# Editing a nanobody against a RelE/ParE family toxin

How can one binding surface accommodate exposed hydrocarbon, open backbone and positive charge? This site on a type II toxin-antitoxin system RelE/ParE family toxin from an Acidobacteriota bacterium presents all three: strands bearing valine and leucine lie beside a helix bearing arginines. The binder is a nanobody, numbered sequentially along its chain, as is the target.

Target sequence: MSYSLVYLPGAVRDLRKLPEDVAERARRGLERLARDPELGNRLAELLAGFWSYRVGDYRIMYQLRRRELLVLVVMIGHRRAIYERARGPRVSQANLSGSHARPSSPGGAM

Starting nanobody: QVQLQESGGGLVQAGGSLRLSCAASGSPIGDAYVGWYRQAPGKQREFVAISDPKEAFIAGSVKGRFTISRDNAKNTVYLQMNSLEPEDTAVYYCNVFIRLNLYWGQGTQVTVSA

Backbone model:
């Protein structure tokens, strides 16, 4: 079952900013996600409802819209920064705190 | 709540032009992120053009031939399609992303004959 990729403009800008070798790997990763969107990891807590797919030191953050067969690509960024970006005011995190920077893995790699 | 209605599709010969319109109601599109996607039979819906207030991004396969624009006074998004090719045949969908919600139109058929 193949999913359609839908992009927020910020995700396209993110992709353009990546080093070329990372950008190529990210595009291939997006093609894989279109075929199997559950290859990523589900995020928890304040980022519940989002998924993250690893591309080296970078992450593709997306929503999976199963009823519509869509992968909504929200942002792409370095693992050290992307989860703080995702929890910013734009995600409507009325009470987001900085203590939940990592998805469900204390001290693990981001 | 937000409703989108596409129009302007139809049958056109290769080399021709069409302008698609996407009229929004229920909320102003304002500074929303807007886009056009297309879906040919048996294929995935694919990116054609998207924009925010700063800039537009056009898919490589249609760059130089298609242009996205908006008219906030008419609450409408446009896709100008020039130099159409048979491979452009698809149902075209507009979308808007407003207040963290993604809204789609119901689509308009574009058929390009050789």
């Amino acid at each position: 079952m193949s999913y359609s990729l839908v992009y927020l403009p910020g995700a396209v800008r993110d992709l353009r900013k990546l080093p070329e070798d990372v950008a190529e790997r990210a595009r291939r990763g997006l093609e894989r996600l279109a075929r199997d969107p559950e290859l990523g990891n589900r995020l928890a807590e304040l980022l519940a409802g989002f998924w993250s797919y690893r591309v080296g030191d970078y992450r593709i953050m997306y929503q999976l819209r199963r009823r519509e067969l869509l992968v909504l690509v929200v942002m792409i960024g370095h693992r050290r920064a992307i989860y703080e970006r995702a929890r910013g005011p734009r995600v409507s995190q009325a009470n987001l705190s900085g203590s939940h920077a990592r998805p469900s893995s204390p001290g693990g790699a981001m | 709540q937000v409703q989108l209605q596409e129009s302007g599709g139809g049958l056109v010969q290769a080399g021709g032009s069409l302008r698609l319109s996407c009229a929004a109601s229920g909320s102003p599109i304002g500074d929303a992120y807007v886009g056009w996607y297309r879906q040919a039979p048996g294929k995935q819906r694919e990116f054609v053009a998207i924009s925010d207030p700063k800039e537009a991004f056009i898919a490589g396969s249609v760059k130089g031939r298609f242009t996205i624009s908006r008219d906030n006074a008419k609450n409408t998004v446009y896709l100008q399609m020039n130099s159409l090719e048979p491979e452009d045949t698809a149902v075209y969908y507009c979308n808007v992303f407003i207040r963290l919600n993604l809204y789609w139109g119901q689509g308009t058929q574009v058929t390009v004959s050789a």

Nothing here has been made or assayed, so every structure and every effect on binding is a prediction. Each mutant is built from the best design so far and compared with it. All edits are to the nanobody.

## F57K

F57, in CDR2, lies against target P9, V12, R13 and R16. Replacing it with lysine is computed to be strongly unfavorable, and no reliable binding pose emerges. The edit trades a broad nonpolar ring for a positive charge beside two arginines, probably costing packing and adding repulsion.

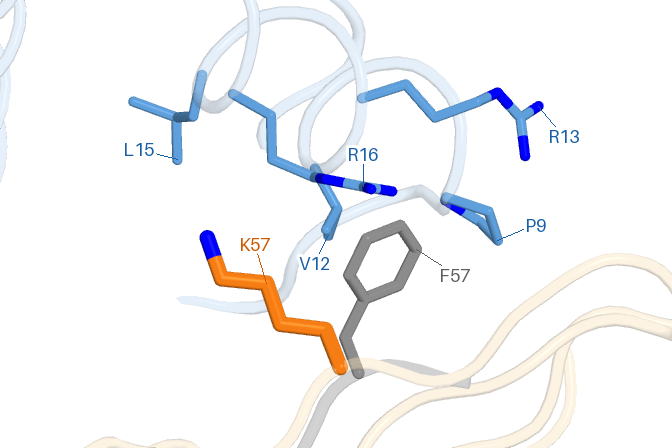
F57K near target P9, V12, R13 and R16, with the old side chain gray, the new one orange and target residues blue. In every panel, a dashed line is a polar contact in that particular model; the text goes by what most predictions agree on, which may be fewer bonds.

## I50W, F57P and L102F

I50 in CDR2 rests on target P9 and V12 alongside F57, while L102 in CDR3 grazes target V6, R65, L70 and L72. Together, the edits are computed to be highly unfavorable. The complex is too uncertain to interpret, and this mutant alone cannot assign blame.

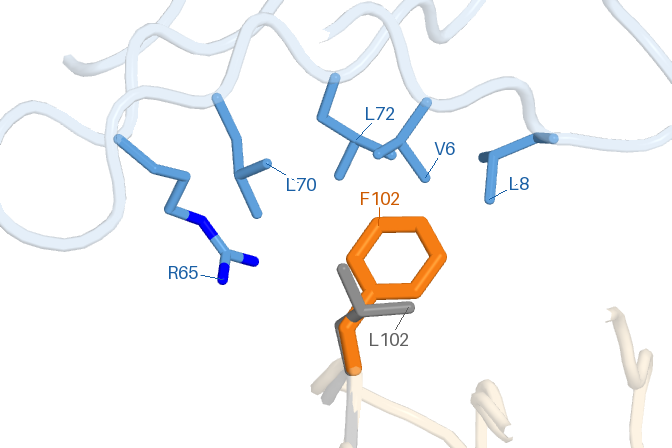
L102F overlaid on the earlier pose, near target V6, R65, L70 and L72.

## L102F

Here L102, with its light contacts on the target strands, changes alone. The result is again computed to be strongly unfavorable, with no dependable pose. A rigid ring may not fit where leucine does, so a light contact need not mean spare room.

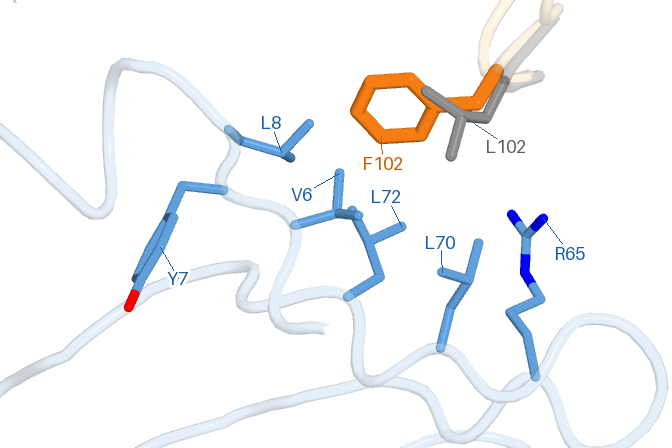
L102F placed on the earlier pose, beside target V6, L8, L70 and L72.

## F57P

Proline alone now replaces the ring covering target P9, V12, R13 and R16. This is computed to be very unfavorable, leaving the binding mode unresolved. Proline has less reach and restricts the backbone, and either could matter.

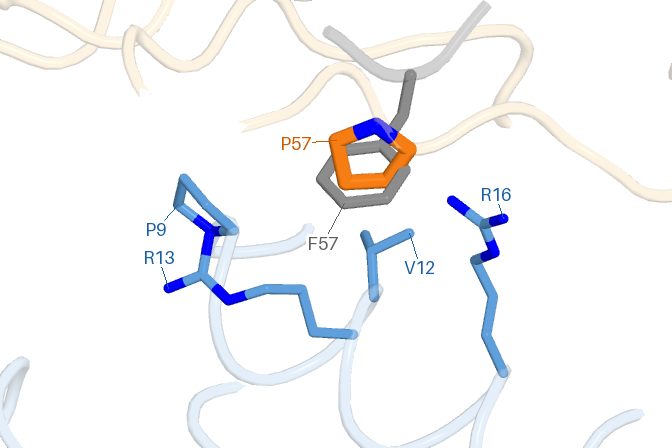
F57P with target P9, V12, R13 and R16.

## Y33R, E55D and L102A

Y33 in CDR1 packs against target L8, P9 and R90 and hydrogen-bonds to R90. E55 in CDR2 forms salt bridges with target R13 and R16, and L102 brushes the strands. The combination is computed to be strongly unfavorable and gives no credible pose. Added positive charge, a shorter acid and lost hydrocarbon are all possible causes.

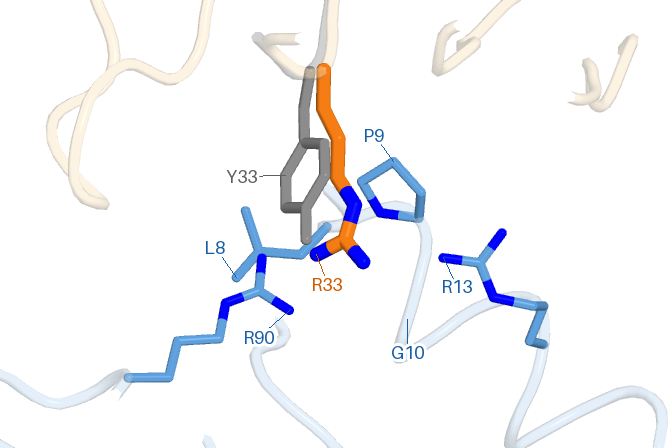
Y33R overlaid on the earlier pose, near target L8, P9 and R90.

## Y33W

Tryptophan replaces the tyrosine that meets target L8, P9 and R90. The edit is computed to be unfavorable, and the pose is uncertain. Aromatic character alone seems insufficient, perhaps because tryptophan is larger and lacks the hydroxyl.

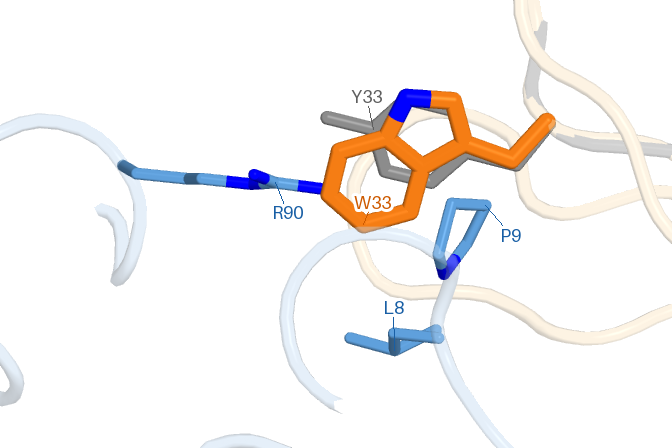
Y33W placed on the earlier pose, with target L8, P9 and R90.

## I50T

I50, touching target P9 and V12, becomes the smaller, more polar threonine. This is computed to be favorable, and I50T is carried forward.

T50 keeps only the P9 contact, and the pose shifts. Nanobody L100 reaches target N95, while nanobody R45 loses its backbone hydrogen bond to target S4 and E55 loses its bridge to target R16. The contacts do not readily explain the gain, though a smaller side chain may let the surfaces settle better.

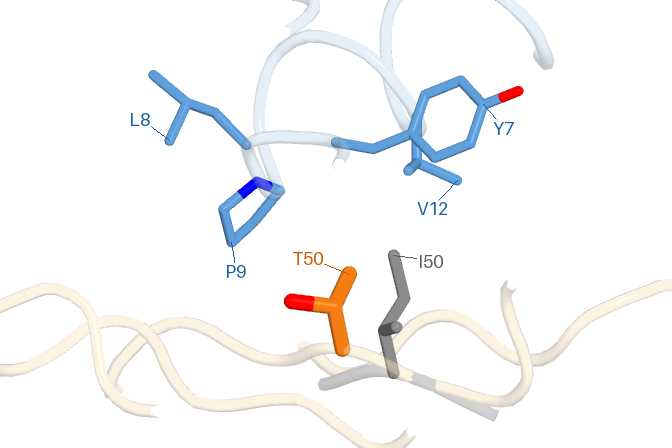
I50T beside target Y7, L8, P9 and V12.

## D52N, F57Y and L102I

D52 in CDR2 packs on target P9 and pairs with R13. F57 covers the target helix, and L102 now rests on target V6. These conservative-looking edits are computed to be strongly unfavorable.

The pose moves: Y57 keeps the ring's contacts, I102 meets target R65 and L70, and Y33 hydrogen-bonds to target Q93. Neutral N52 loses the salt bridge and only skims P9, a plausible cost that is not isolated here.

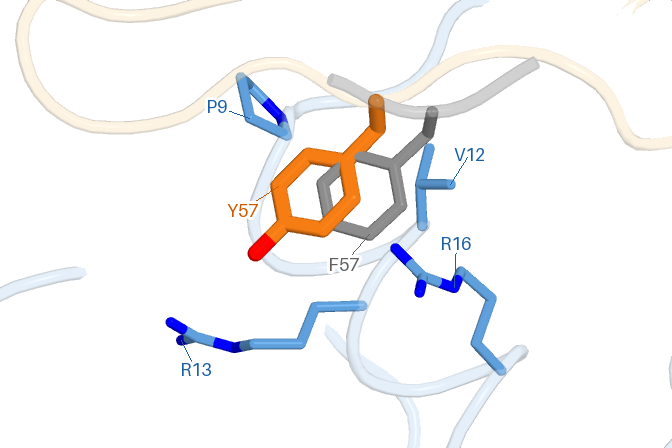
F57Y against target P9, V12, R13 and R16.

## T50D, A56P and L100I

T50 contacts target P9, A56 in CDR2 grazes target R16, and L100 in CDR3 leans on target N95. Changing all three is computed to be very unfavorable, with no trustworthy pose. Burying an acid against proline or constraining either loop could be responsible.

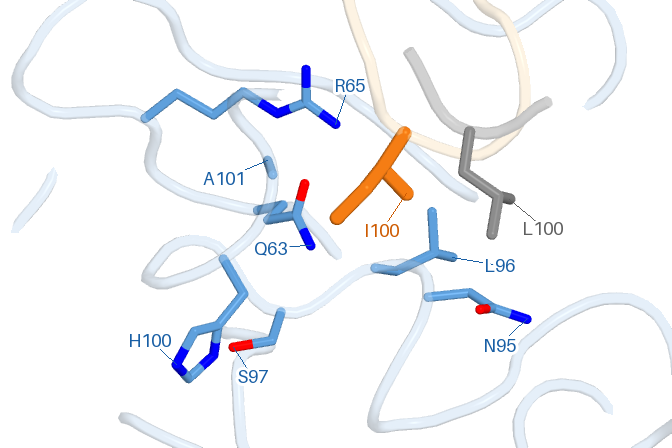
L100I overlaid on the earlier pose, near target R65, N95, L96 and S97.

## L100G

Glycine removes the side chain that L100 lays against target N95. The edit is computed to be strongly favorable and joins I50T in the best design so far.

The G100 backbone hydrogen-bonds to target R65. Glycine's small size and conformational freedom probably let the loop present its main chain to the arginine.

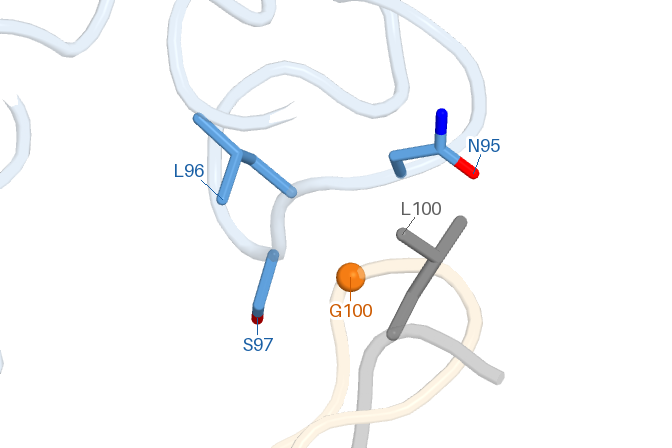
L100G near target N95, L96 and S97.

## Y33N, D52N and F57G

Y33 packs on target L8 and P9, D52 meets target P9 and R13, and F57 spans the helix. This mutant is computed to be unfavorable.

N33 and N52 retain only P9, and G57 just brushes V12. Nanobody Q44 also stops packing on target S2. New contacts, from E55 to target P9 and the G10 backbone and from F97 to target R65, apparently compensate only partly. Still, this design keeps a defined pose without the ring at 57.

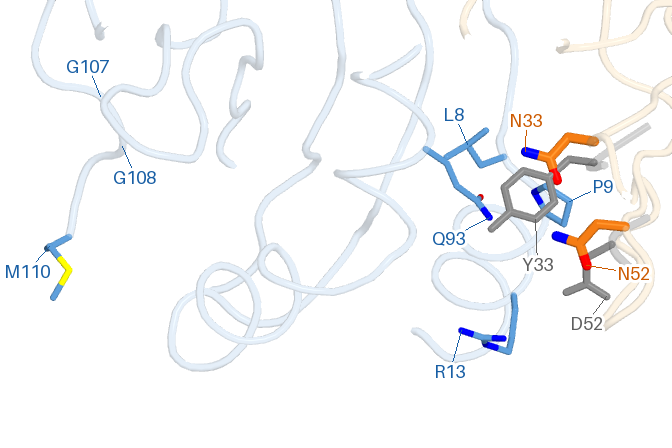
Y33N and D52N with target L8, P9, R13 and Q93.

## Y33I

Isoleucine replaces the ring lying across target L8 and P9, a change computed to be unfavorable. I33 reaches only P9, and both the D52 bridge to target R13 and the Q44 packing on target S2 disappear. Tyrosine's length and flat shape may help position the wider interface.

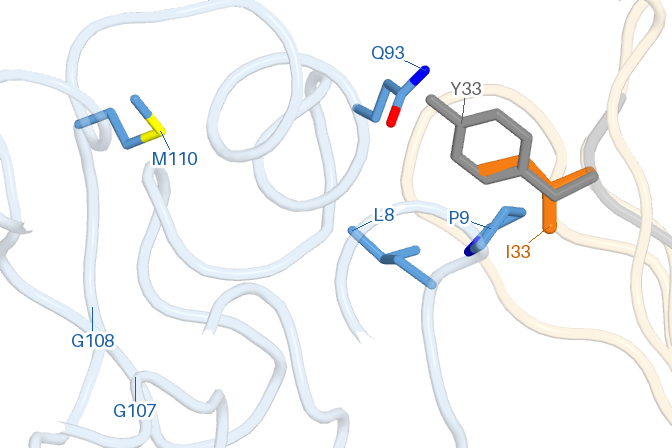
Y33I near target L8, P9 and Q93.

## N101V

N101 in CDR3 lightly touches target R65 and S97. Valine is computed to be about neutral and is not kept. It makes the same marginal contacts, and a new hydrogen bond from the G100 backbone to target S97 brings no evident benefit.

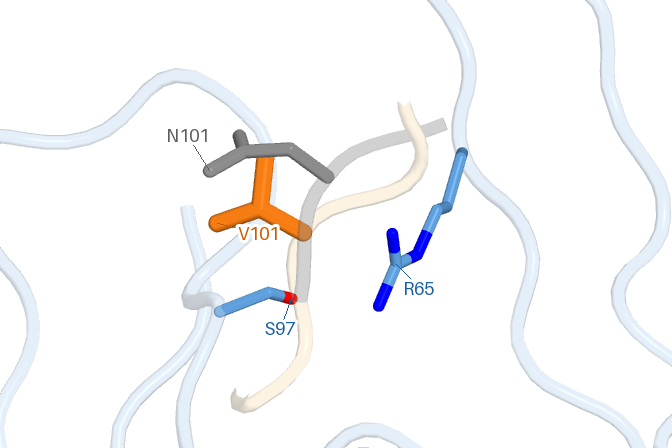
N101V beside target R65 and S97.

## D52V, I58Y and G100S

D52 meets target P9 and R13, I58 in CDR2 has no stable target contact, and G100 bonds to target R65. The trio is computed to be strongly unfavorable, and no convincing pose remains. Losing the acid or glycine's freedom could explain it, though the new tyrosine cannot be excluded.

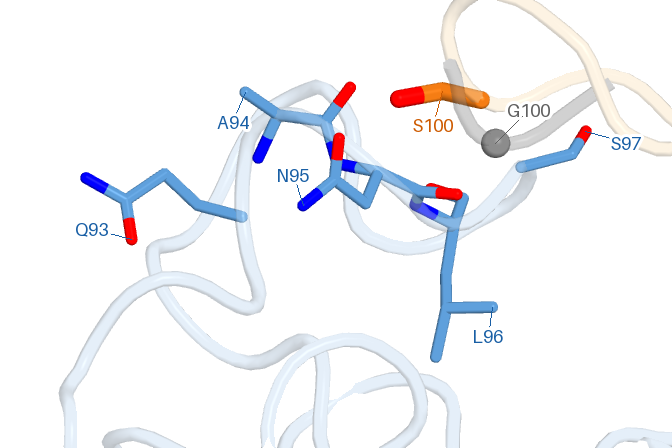
G100S placed on the earlier pose, near target Q93, N95 and S97.

## F97W

F97 in CDR3 sits on target L8 and L72. Enlarging it to tryptophan is computed to be highly unfavorable. W97 touches both leucines, but the G100 hydrogen bond to target R65 is lost. The extra bulk may displace the loop, harming an interaction three residues away.

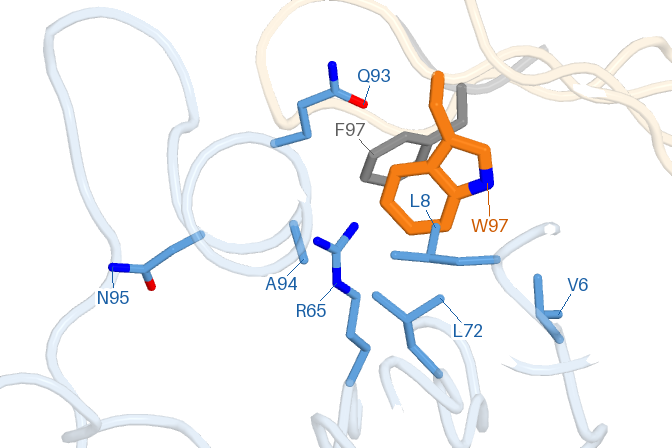
F97W among target L8, R65 and L72.

## N101V, L102I and Y103N

In CDR3, N101 skims target R65 and S97, L102 packs on target V6, and Y103 makes no lasting target contact. This set is computed to be favorable, and all three edits are kept.

V101 grazes target R65, S97 and G98, I102 grazes target V6, R65, E68, L70 and L72, and N103 makes no steady contact. Such light contacts do not explain the gain, which might reflect loop shape. N101V was neutral alone and the other two were never isolated, so credit belongs to the set.

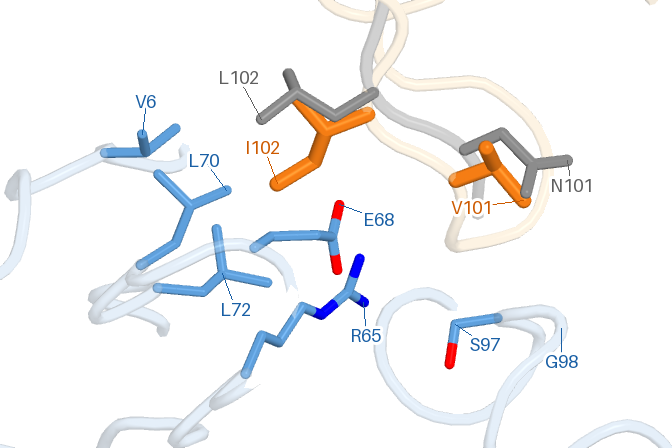
L102I and N101V near target V6, R65, L70, L72 and S97.

## E55D, F97L and I102D

E55 pairs with target R13, F97 packs on target L8, L72 and Q93, and I102 borders the strands. The mutant is computed to be strongly unfavorable, without a reliable pose. Shorter side chains may fall short of their partners, and D102 would bring an acid near target leucines and E68.

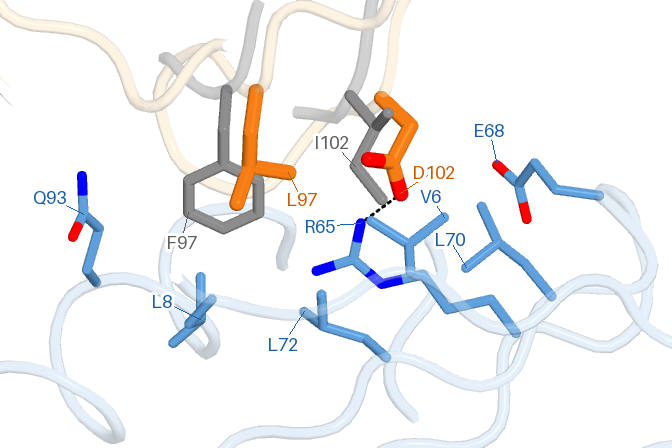
F97L and I102D with target L8, E68, L70, L72 and Q93.

## The resulting design

The best design overall carries I50T, L100G, N101V, L102I and Y103N. It is computed to be much more favorable than the start, with a confidently modelled interface.

Final nanobody: QVQLQESGGGLVQAGGSLRLSCAASGSPIGDAYVGWYRQAPGKQREFVATSDPKEAFIAGSVKGRFTISRDNAKNTVYLQMNSLEPEDTAVYYCNVFIRGVINWGQGTQVTVSA

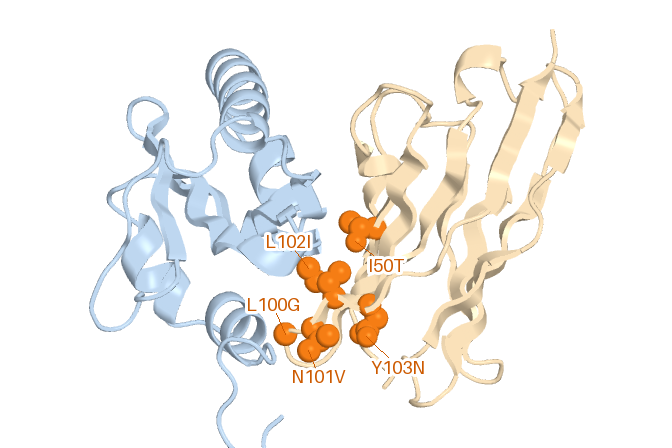
The final complex, with the target pale blue, the nanobody pale orange and side chains that differ from the start as orange spheres.

## What this target wants

The predictions favor aromatic side chains of a particular size: Y33 on target L8, P9 and Q93, F57 along the target helix, and F97 on target L8, L72 and Q93. They also favor keeping D52 and E55 beside target R13, although neither acid was changed alone.

The unedited framework supplies further contacts. Y37 and W104 pack on target V6, Y37 hydrogen-bonds to the target Y7 backbone, F47 meets target Y7 and V12, and Q44 bonds to target S2.

Smaller residues are favored at two positions: threonine at 50, against target P9, and glycine at 100, whose backbone bonds to target R65 and Q93 in the final model. Position 102 accommodates leucine or, with V101 and N103, isoleucine.

The predictions argue against tryptophan at 33 or 97, isoleucine at 33, phenylalanine at 102, and lysine or proline at 57. Overall, they favor retaining the existing rings and acids while leaving CDR3 room to use its backbone.